Substitutions in a nanobody directed at FliW

The site on flagellar assembly factor FliW, from a Verrucomicrobiota bacterium, poses a problem of mixed chemistry. Hydrophobic side chains lie among charged residues and backbone polar groups, so a binder must cover the former without leaving the latter buried and unpaired. Every binding effect described here, like every structure, is a computed prediction and not a measurement.

Target sequence: MKTAELLEPEPVVALPANLRIKLPLGLLGFERTKDYVLVSHEDFHPFFWLQFIDDPELAFPVVSPFVVLPQYQPDISSEDERFLGLESAEDALVLCVVTVRPEGDSTVNLRGPIVINRHTLAGKQIVPVNASRYALQYPLPTAE

Starting nanobody (VHH): EVQLVESGGGLVQAGGSLRLSCVASGITISNEVLAWYRQPPGNERDWVATIYGTTLTYADSVKGRFTVSRDNAKNTLYLQMNSLEPEDTATYYCWDAFLQIWGQGTLVTVSS

Predicted structure:
Amino acid sequence: MKTAELLEPEPVVALPANLRIKLPLGLLGFERTKDYVLVSHEDFHPFFWLQFIDDPELAFPVVSPFVVLPQYQPDISSEDERFLGLESAEDALVLCVVTVRPEGDSTVNLRGPIVINRHTLAGKQIVPVNASRYALQYPLPTAE
Amino acid sequence: EVQLVESGGGLVQAGGSLRLSCVASGITISNEVLAWYRQPPGNERDWVATIYGTTLTYADSVKGRFTVSRDNAKNTLYLQMNSLEPEDTATYYCWDAFLQIWGQGTLVTVSS
């Protein structure tokens, strides 16, 4: 018998399944929207879409910053760790918003990562303690 | 389910060589950004090497001694470690940048 068809908040998150994400403080410029769906599809690997649950046509492209800058090390404050319930760095899933430019020179916001507790699926867009080390408009490599 | 499982660690004398393996299941590694990290006893986890497509990058402390590679047919990432030093003693982890998941680690001990 299986009452819980929904994904459990466990360490292993299966990515063909869409994940419901709660951002209690919203995103910068969209603070009133708290509920999102994180969507992946092989056709846009390595990107995800963070879709508004109330308006699915409105979505942010997001990416793991570690795909574009492997040495990225956001320093998450103690206050943010407590807010998110993070007990170790491995509890966090880190995503950054991609800005698409008309000329095709897209950028990644490395100063304002969205940090998600992968067990609770609650997240927050934060400013890391060491944010000054990183670019707000980090260049995204063109397609291979 | 997605798993990364490291193996090949052990005790080796300084100057020796060791090859670590990381076998992936649930994902196909050919399209992934994959990395090796290491955690010396009582210390933080340090980056060692990354493979992204055909691009290989290494921490300064291991350049010229360590080589990362992968075998797509076996879905396996490798770390060839040569000229080992006692400072290389650590638990070695593989890591996938897209899913941000770790293996459970394999211990390498280099004796002087």

Residues are numbered sequentially along each chain, not by an antibody scheme. In the starting model, the nanobody's CDR3 lies against target Phe66, Val67 and their neighbors, CDR1 reaches target His45, and CDR2 meets target Pro70. Each substitution is made in the nanobody and compared with the baseline, the best design so far.

Step 1. p.Asn31Arg, in CDR1, is predicted to improve binding. Asn31 only grazes target His45, whereas the longer arginine packs against it. The added reach probably helps, and a positive charge may suit a loop that also carries target Glu42. Arg31 enters the baseline.

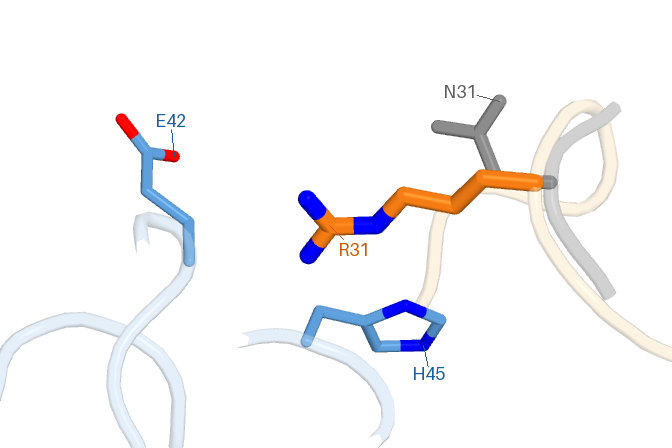
p.Asn31Arg near target Glu42 and His45, with the old side chain in gray, the new one in orange and target residues in blue. Here and below, any dashes link polar atoms that lie close in one sampled model; the description keeps to bonds found in a majority of the models.

Step 2. p.Phe98Lys, in CDR3, scores below the baseline. Phe98 rests against target His45, Pro46 and Phe48. Lysine keeps all three contacts and adds a hydrogen bond to His45. That histidine also gains a bond to the backbone of nanobody Arg31, but loses the one from nanobody Glu32. A flexible, charged chain seems a poor replacement for a flat ring here, even with new hydrogen bonds.

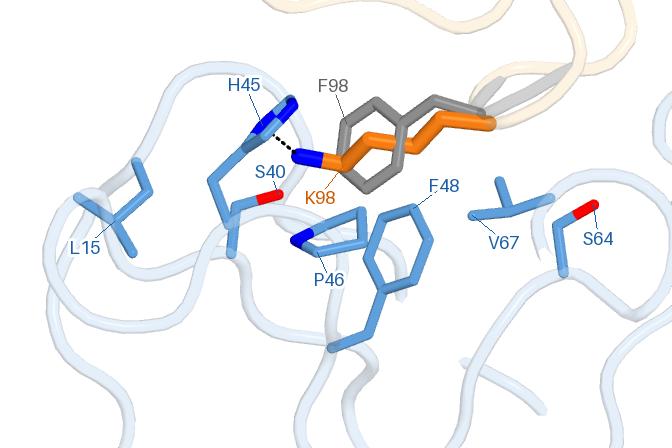
p.Phe98Lys among target residues including His45, Pro46 and Phe48.

Step 3. p.Arg31Glu is far inferior by the score. Arginine packs on target His45, but the glutamate variant has no reliable docked arrangement from which to read contacts. Repulsion from target Glu42 is a plausible contributor, since the substitution reverses the charge.

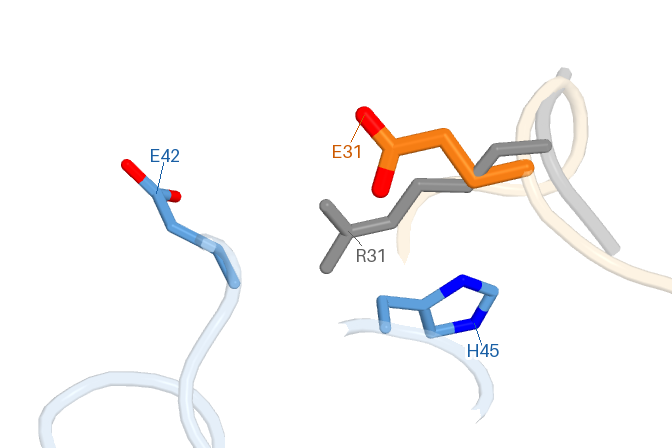
p.Arg31Glu overlaid on the baseline pose, with target Glu42 and His45.

Step 4. p.Gln100Leu, in CDR3, is predicted to impair binding severely. Gln100 hydrogen-bonds to target Ser64 and to the backbone of Val94, and packs against Phe66, Leu93 and Val94, while its own backbone bonds to target Arg118. The leucine variant cannot be placed with confidence. Leucine might look suited to such hydrophobic neighbors, but it cannot make the side-chain hydrogen bonds, which probably help to anchor the loop.

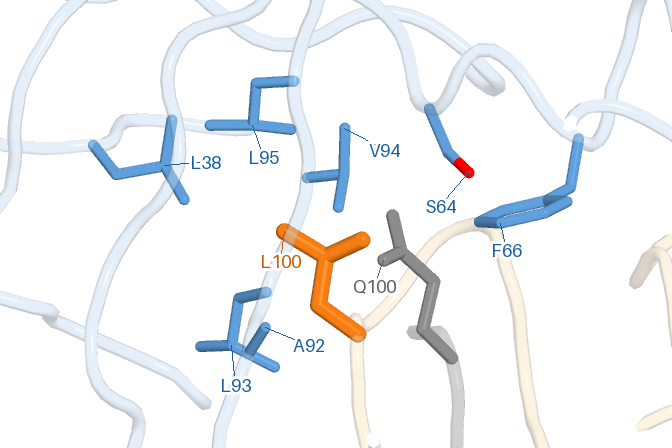
p.Gln100Leu with target Ser64, Phe66, Leu93 and Val94 among the surrounding residues.

Step 5. With p.Phe98Asn, the design scores below the baseline. Asparagine still meets target Pro46 and Phe48 but gives up the packing against His45. The small amide presumably covers too little of this patch. Together with the lysine result, this points to a preference for an aromatic ring.

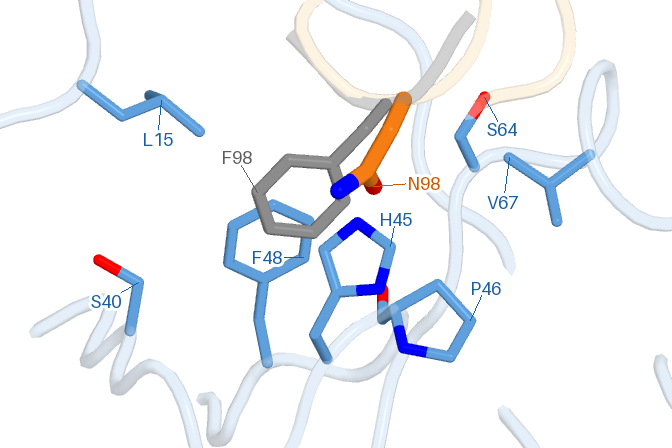
p.Phe98Asn facing target His45, Pro46 and Phe48.

Step 6. p.Arg31Trp scores far below the baseline. The contact between arginine and target His45 gives way to a complex whose geometry is too uncertain to interpret. Size alone evidently does not account for the benefit of arginine, and its flexibility, its charge or both may be needed.

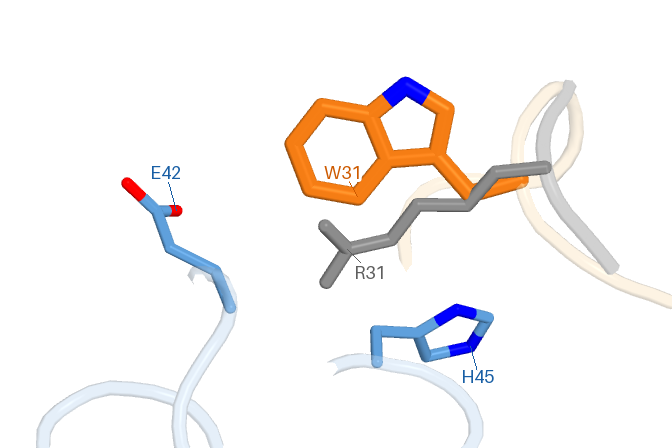
p.Arg31Trp superimposed on the baseline pose, beside target Glu42 and His45.

Step 7. For p.Thr50Lys, in CDR2, the prediction is a large impairment of binding. Thr50 touches target Pro70 only lightly in the current baseline. Lysine packs against it more fully, but the hydrogen bond from nanobody Glu32 to target His45 disappears. The longer chain may disturb how the nanobody sits, so that closer contact in one place is paid for in another.

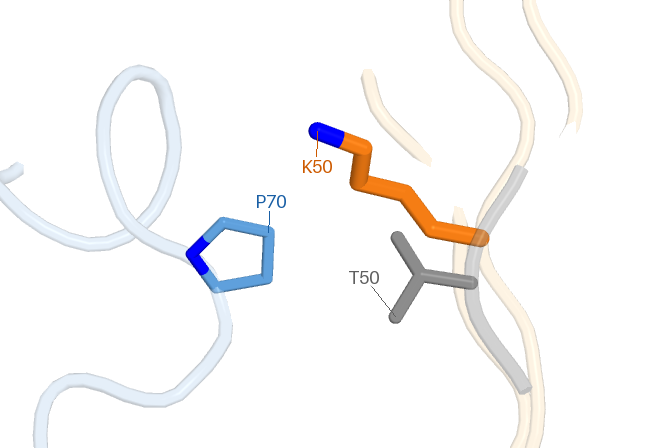
p.Thr50Lys next to target Pro70.

Step 8. p.Tyr52Arg, also in CDR2, is superior by the score. Tyr52 has no persistent contact with the target, while arginine brushes target Val67, Val68 and Pro70. These light contacts explain the gain only in part, although a long hydrogen-bond donor could suit the backbone carbonyls along this stretch. The baseline now carries Arg31 and Arg52.

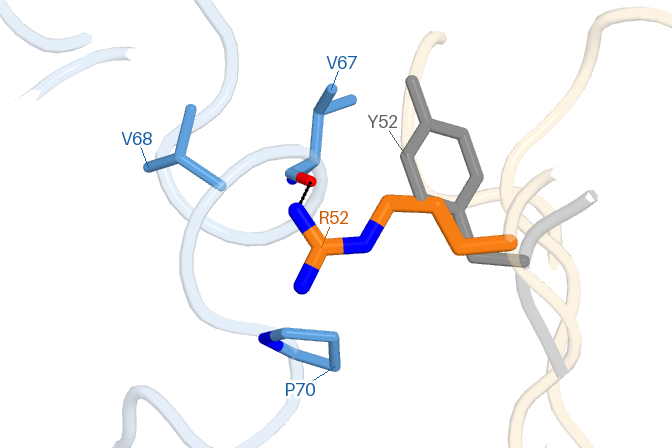
p.Tyr52Arg alongside target Val67, Val68 and Pro70.

Step 9. p.Val33Ala, in CDR1, is predicted to impair binding greatly. Val33 packs against both target Val67 and Pro70. Alanine retains only a faint contact with Val67, and the nanobody shifts on the target. The two lost methyl groups appear to fill a hydrophobic space that helps to set the binding orientation.

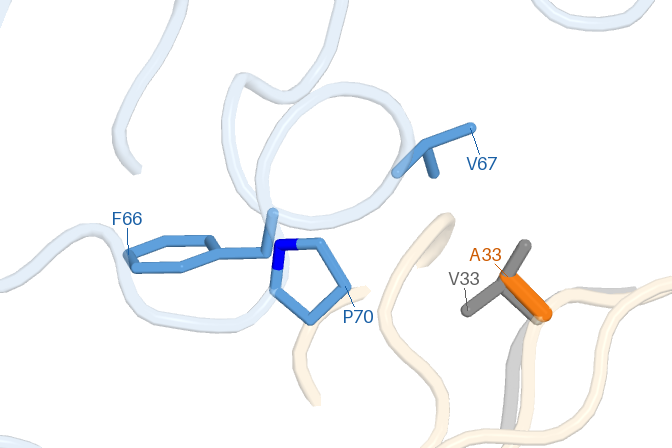
p.Val33Ala with target Phe66, Val67 and Pro70.

Step 10. p.Arg52Trp is inferior to the baseline by the score. In place of the light contacts of arginine, tryptophan packs on target Pro46 and Val67. In the nanobody framework, Tyr37 gains a hydrogen bond to the backbone of target Pro70, and Trp47 packs on that proline. However, nanobody Arg31 and Glu32 both lose their hold on target His45. The bulky ring seems to trade the CDR1 contacts for less valuable ones.

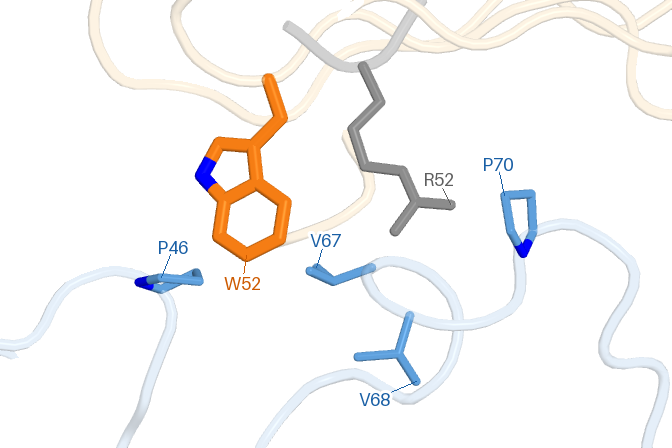
p.Arg52Trp amid target Pro46, Val67, Val68 and Pro70.

Step 11. p.Arg52Phe scores below the baseline. Phenylalanine packs on target Pro70, where arginine lightly spans Val67, Val68 and Pro70, and no other contact is seen to change. Tyrosine, tryptophan and phenylalanine all trail arginine at this position, which suggests that a flexible, positively charged donor matters more than ring packing.

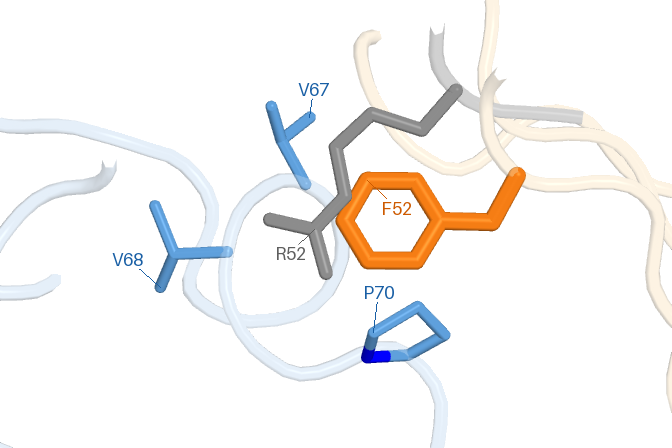
p.Arg52Phe beside target Val67, Val68 and Pro70.

Step 12. p.Arg31Ser is predicted to impair binding. The packing of arginine against target His45 dwindles to a marginal contact. Like the original asparagine, serine is neutral and probably too short to engage this loop well.

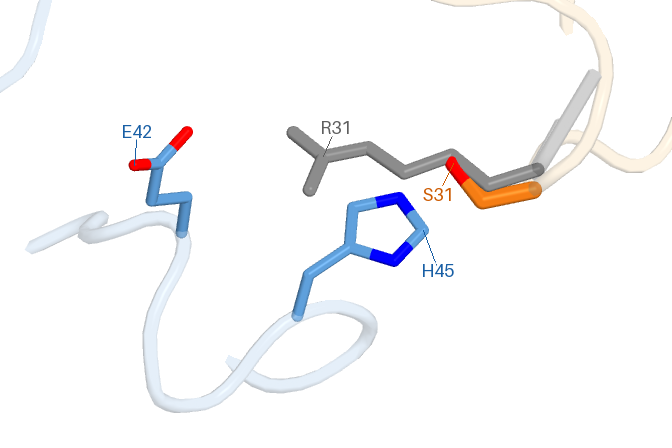
p.Arg31Ser near target Glu42 and His45.

Step 13. With p.Gln100Arg, the design falls far below the baseline in score. Glutamine pairs with target Ser64 and the Val94 backbone, whereas the arginine variant yields no trustworthy binding mode. Arginine can donate hydrogen bonds, but it is longer and would bring a positive charge among hydrophobic residues and near target Arg118. Taken with the leucine result, this suggests a site closely matched to a neutral amide of glutamine's length.

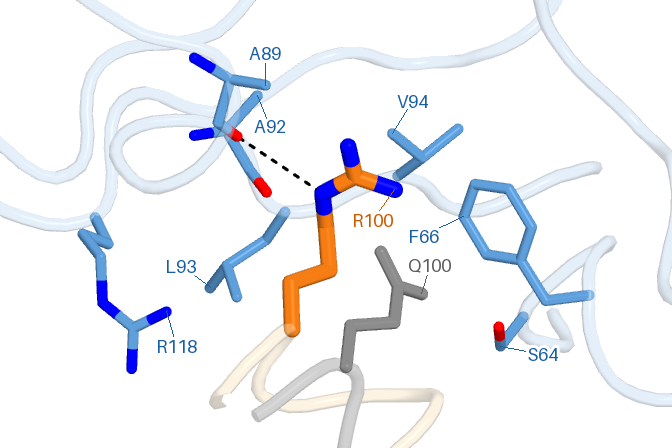
p.Gln100Arg surrounded by target residues including Ser64, Phe66, Val94 and Arg118.

Step 14. p.Phe98Tyr scores above the baseline. Tyrosine packs on target His45, Pro46 and Phe48, just as phenylalanine does. It preserves the ring that lysine and asparagine lack, but its hydroxyl shows no new hydrogen bond, so the contacts leave the gain unexplained. Tyr98 joins Arg31 and Arg52 in the baseline.

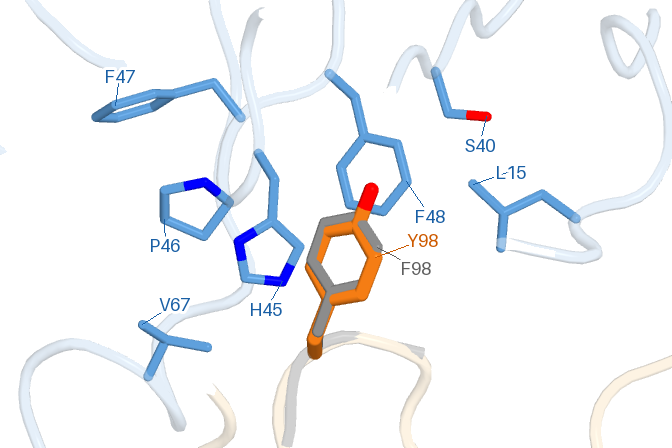
p.Phe98Tyr with target His45, Pro46, Phe48 and nearby residues.

Step 15. p.Thr50Leu is inferior by the score. Threonine in this baseline packs on target Pro70 and leucine does too, but the nanobody moves. As with tryptophan at position 52, nanobody Tyr37 and Trp47 gain contacts with Pro70 while Arg31 and Glu32 let go of target His45. Both larger residues tried at position 50 cost the Glu32 hydrogen bond, which suggests that there is little room to spare.

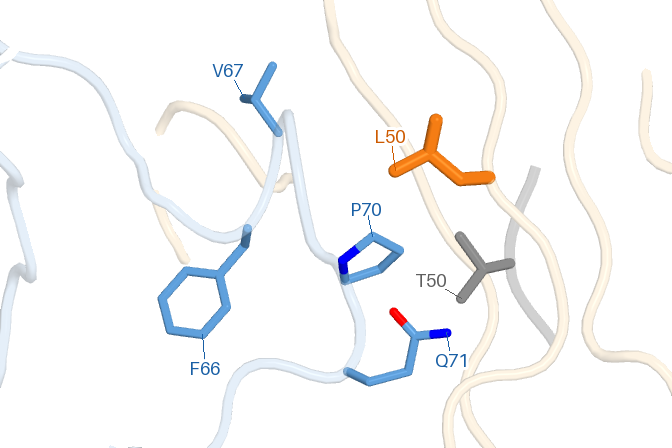
p.Thr50Leu near target Phe66, Val67, Pro70 and Gln71.

Step 16. p.Arg31Ser, now made on the Tyr98 baseline, is again predicted to impair binding. Here Arg31 forms a salt bridge with target Glu42 as well as packing on His45. Serine loses the salt bridge and only skims the histidine. This supports the inference that position 31 benefits from both length and positive charge, and the baseline keeps arginine.

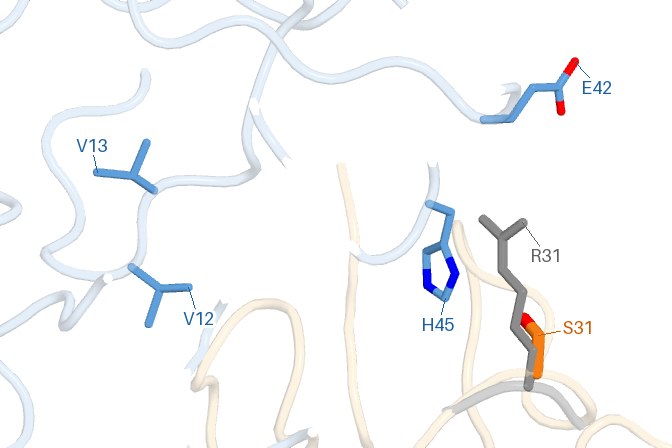
p.Arg31Ser with target Val12, Val13, Glu42 and His45.

The best design overall is p.Asn31Arg + p.Tyr52Arg + p.Phe98Tyr. It scores far above the starting nanobody, and its interface is predicted with confidence. In this model, Arg52 hydrogen-bonds to the backbone of target Val68, offering a possible reason for its advantage over the aromatic residues.

Final sequence: EVQLVESGGGLVQAGGSLRLSCVASGITISREVLAWYRQPPGNERDWVATIRGTTLTYADSVKGRFTVSRDNAKNTLYLQMNSLEPEDTATYYCWDAYLQIWGQGTLVTVSS

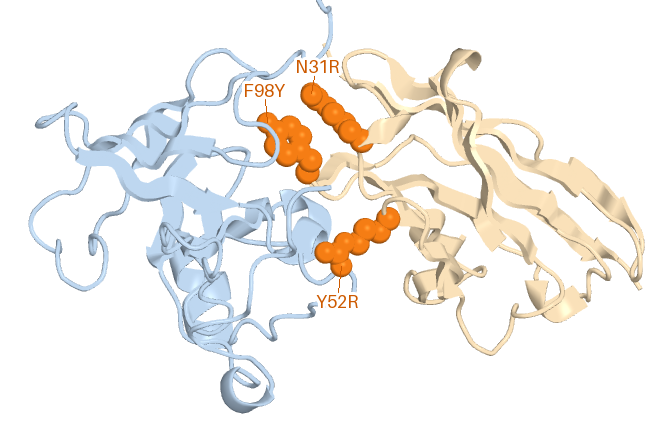
The whole final complex, with the target in pale blue, the nanobody in pale orange and the side chains that differ from the start as orange spheres.

For this target, the predictions favor a CDR3 anchored by Gln100, whose amide pairs with target Ser64 and the Val94 backbone, and by an aromatic residue at position 98 against target His45, Pro46 and Phe48, with tyrosine the best of those tried. They favor arginine at nanobody position 31, facing target Glu42 and His45, and at position 52, facing the Val68 backbone. Around target Val67 and Pro70, they favor the compact, branched side chains of nanobody Val33 and Thr50. The modelled interface also includes nanobody Trp95 and Ala97 on target Phe66, and nanobody Arg45 and Trp102 on target Glu90, though none of these is tested by substitution.

The predictions disfavor leucine or arginine at position 100, losing the ring at 98, shrinking Val33, enlarging Thr50, an aromatic residue at 52, and a short, acidic or bulky aromatic residue at 31. They also warn against extra CDR2 packing that costs the CDR1 contacts with target His45.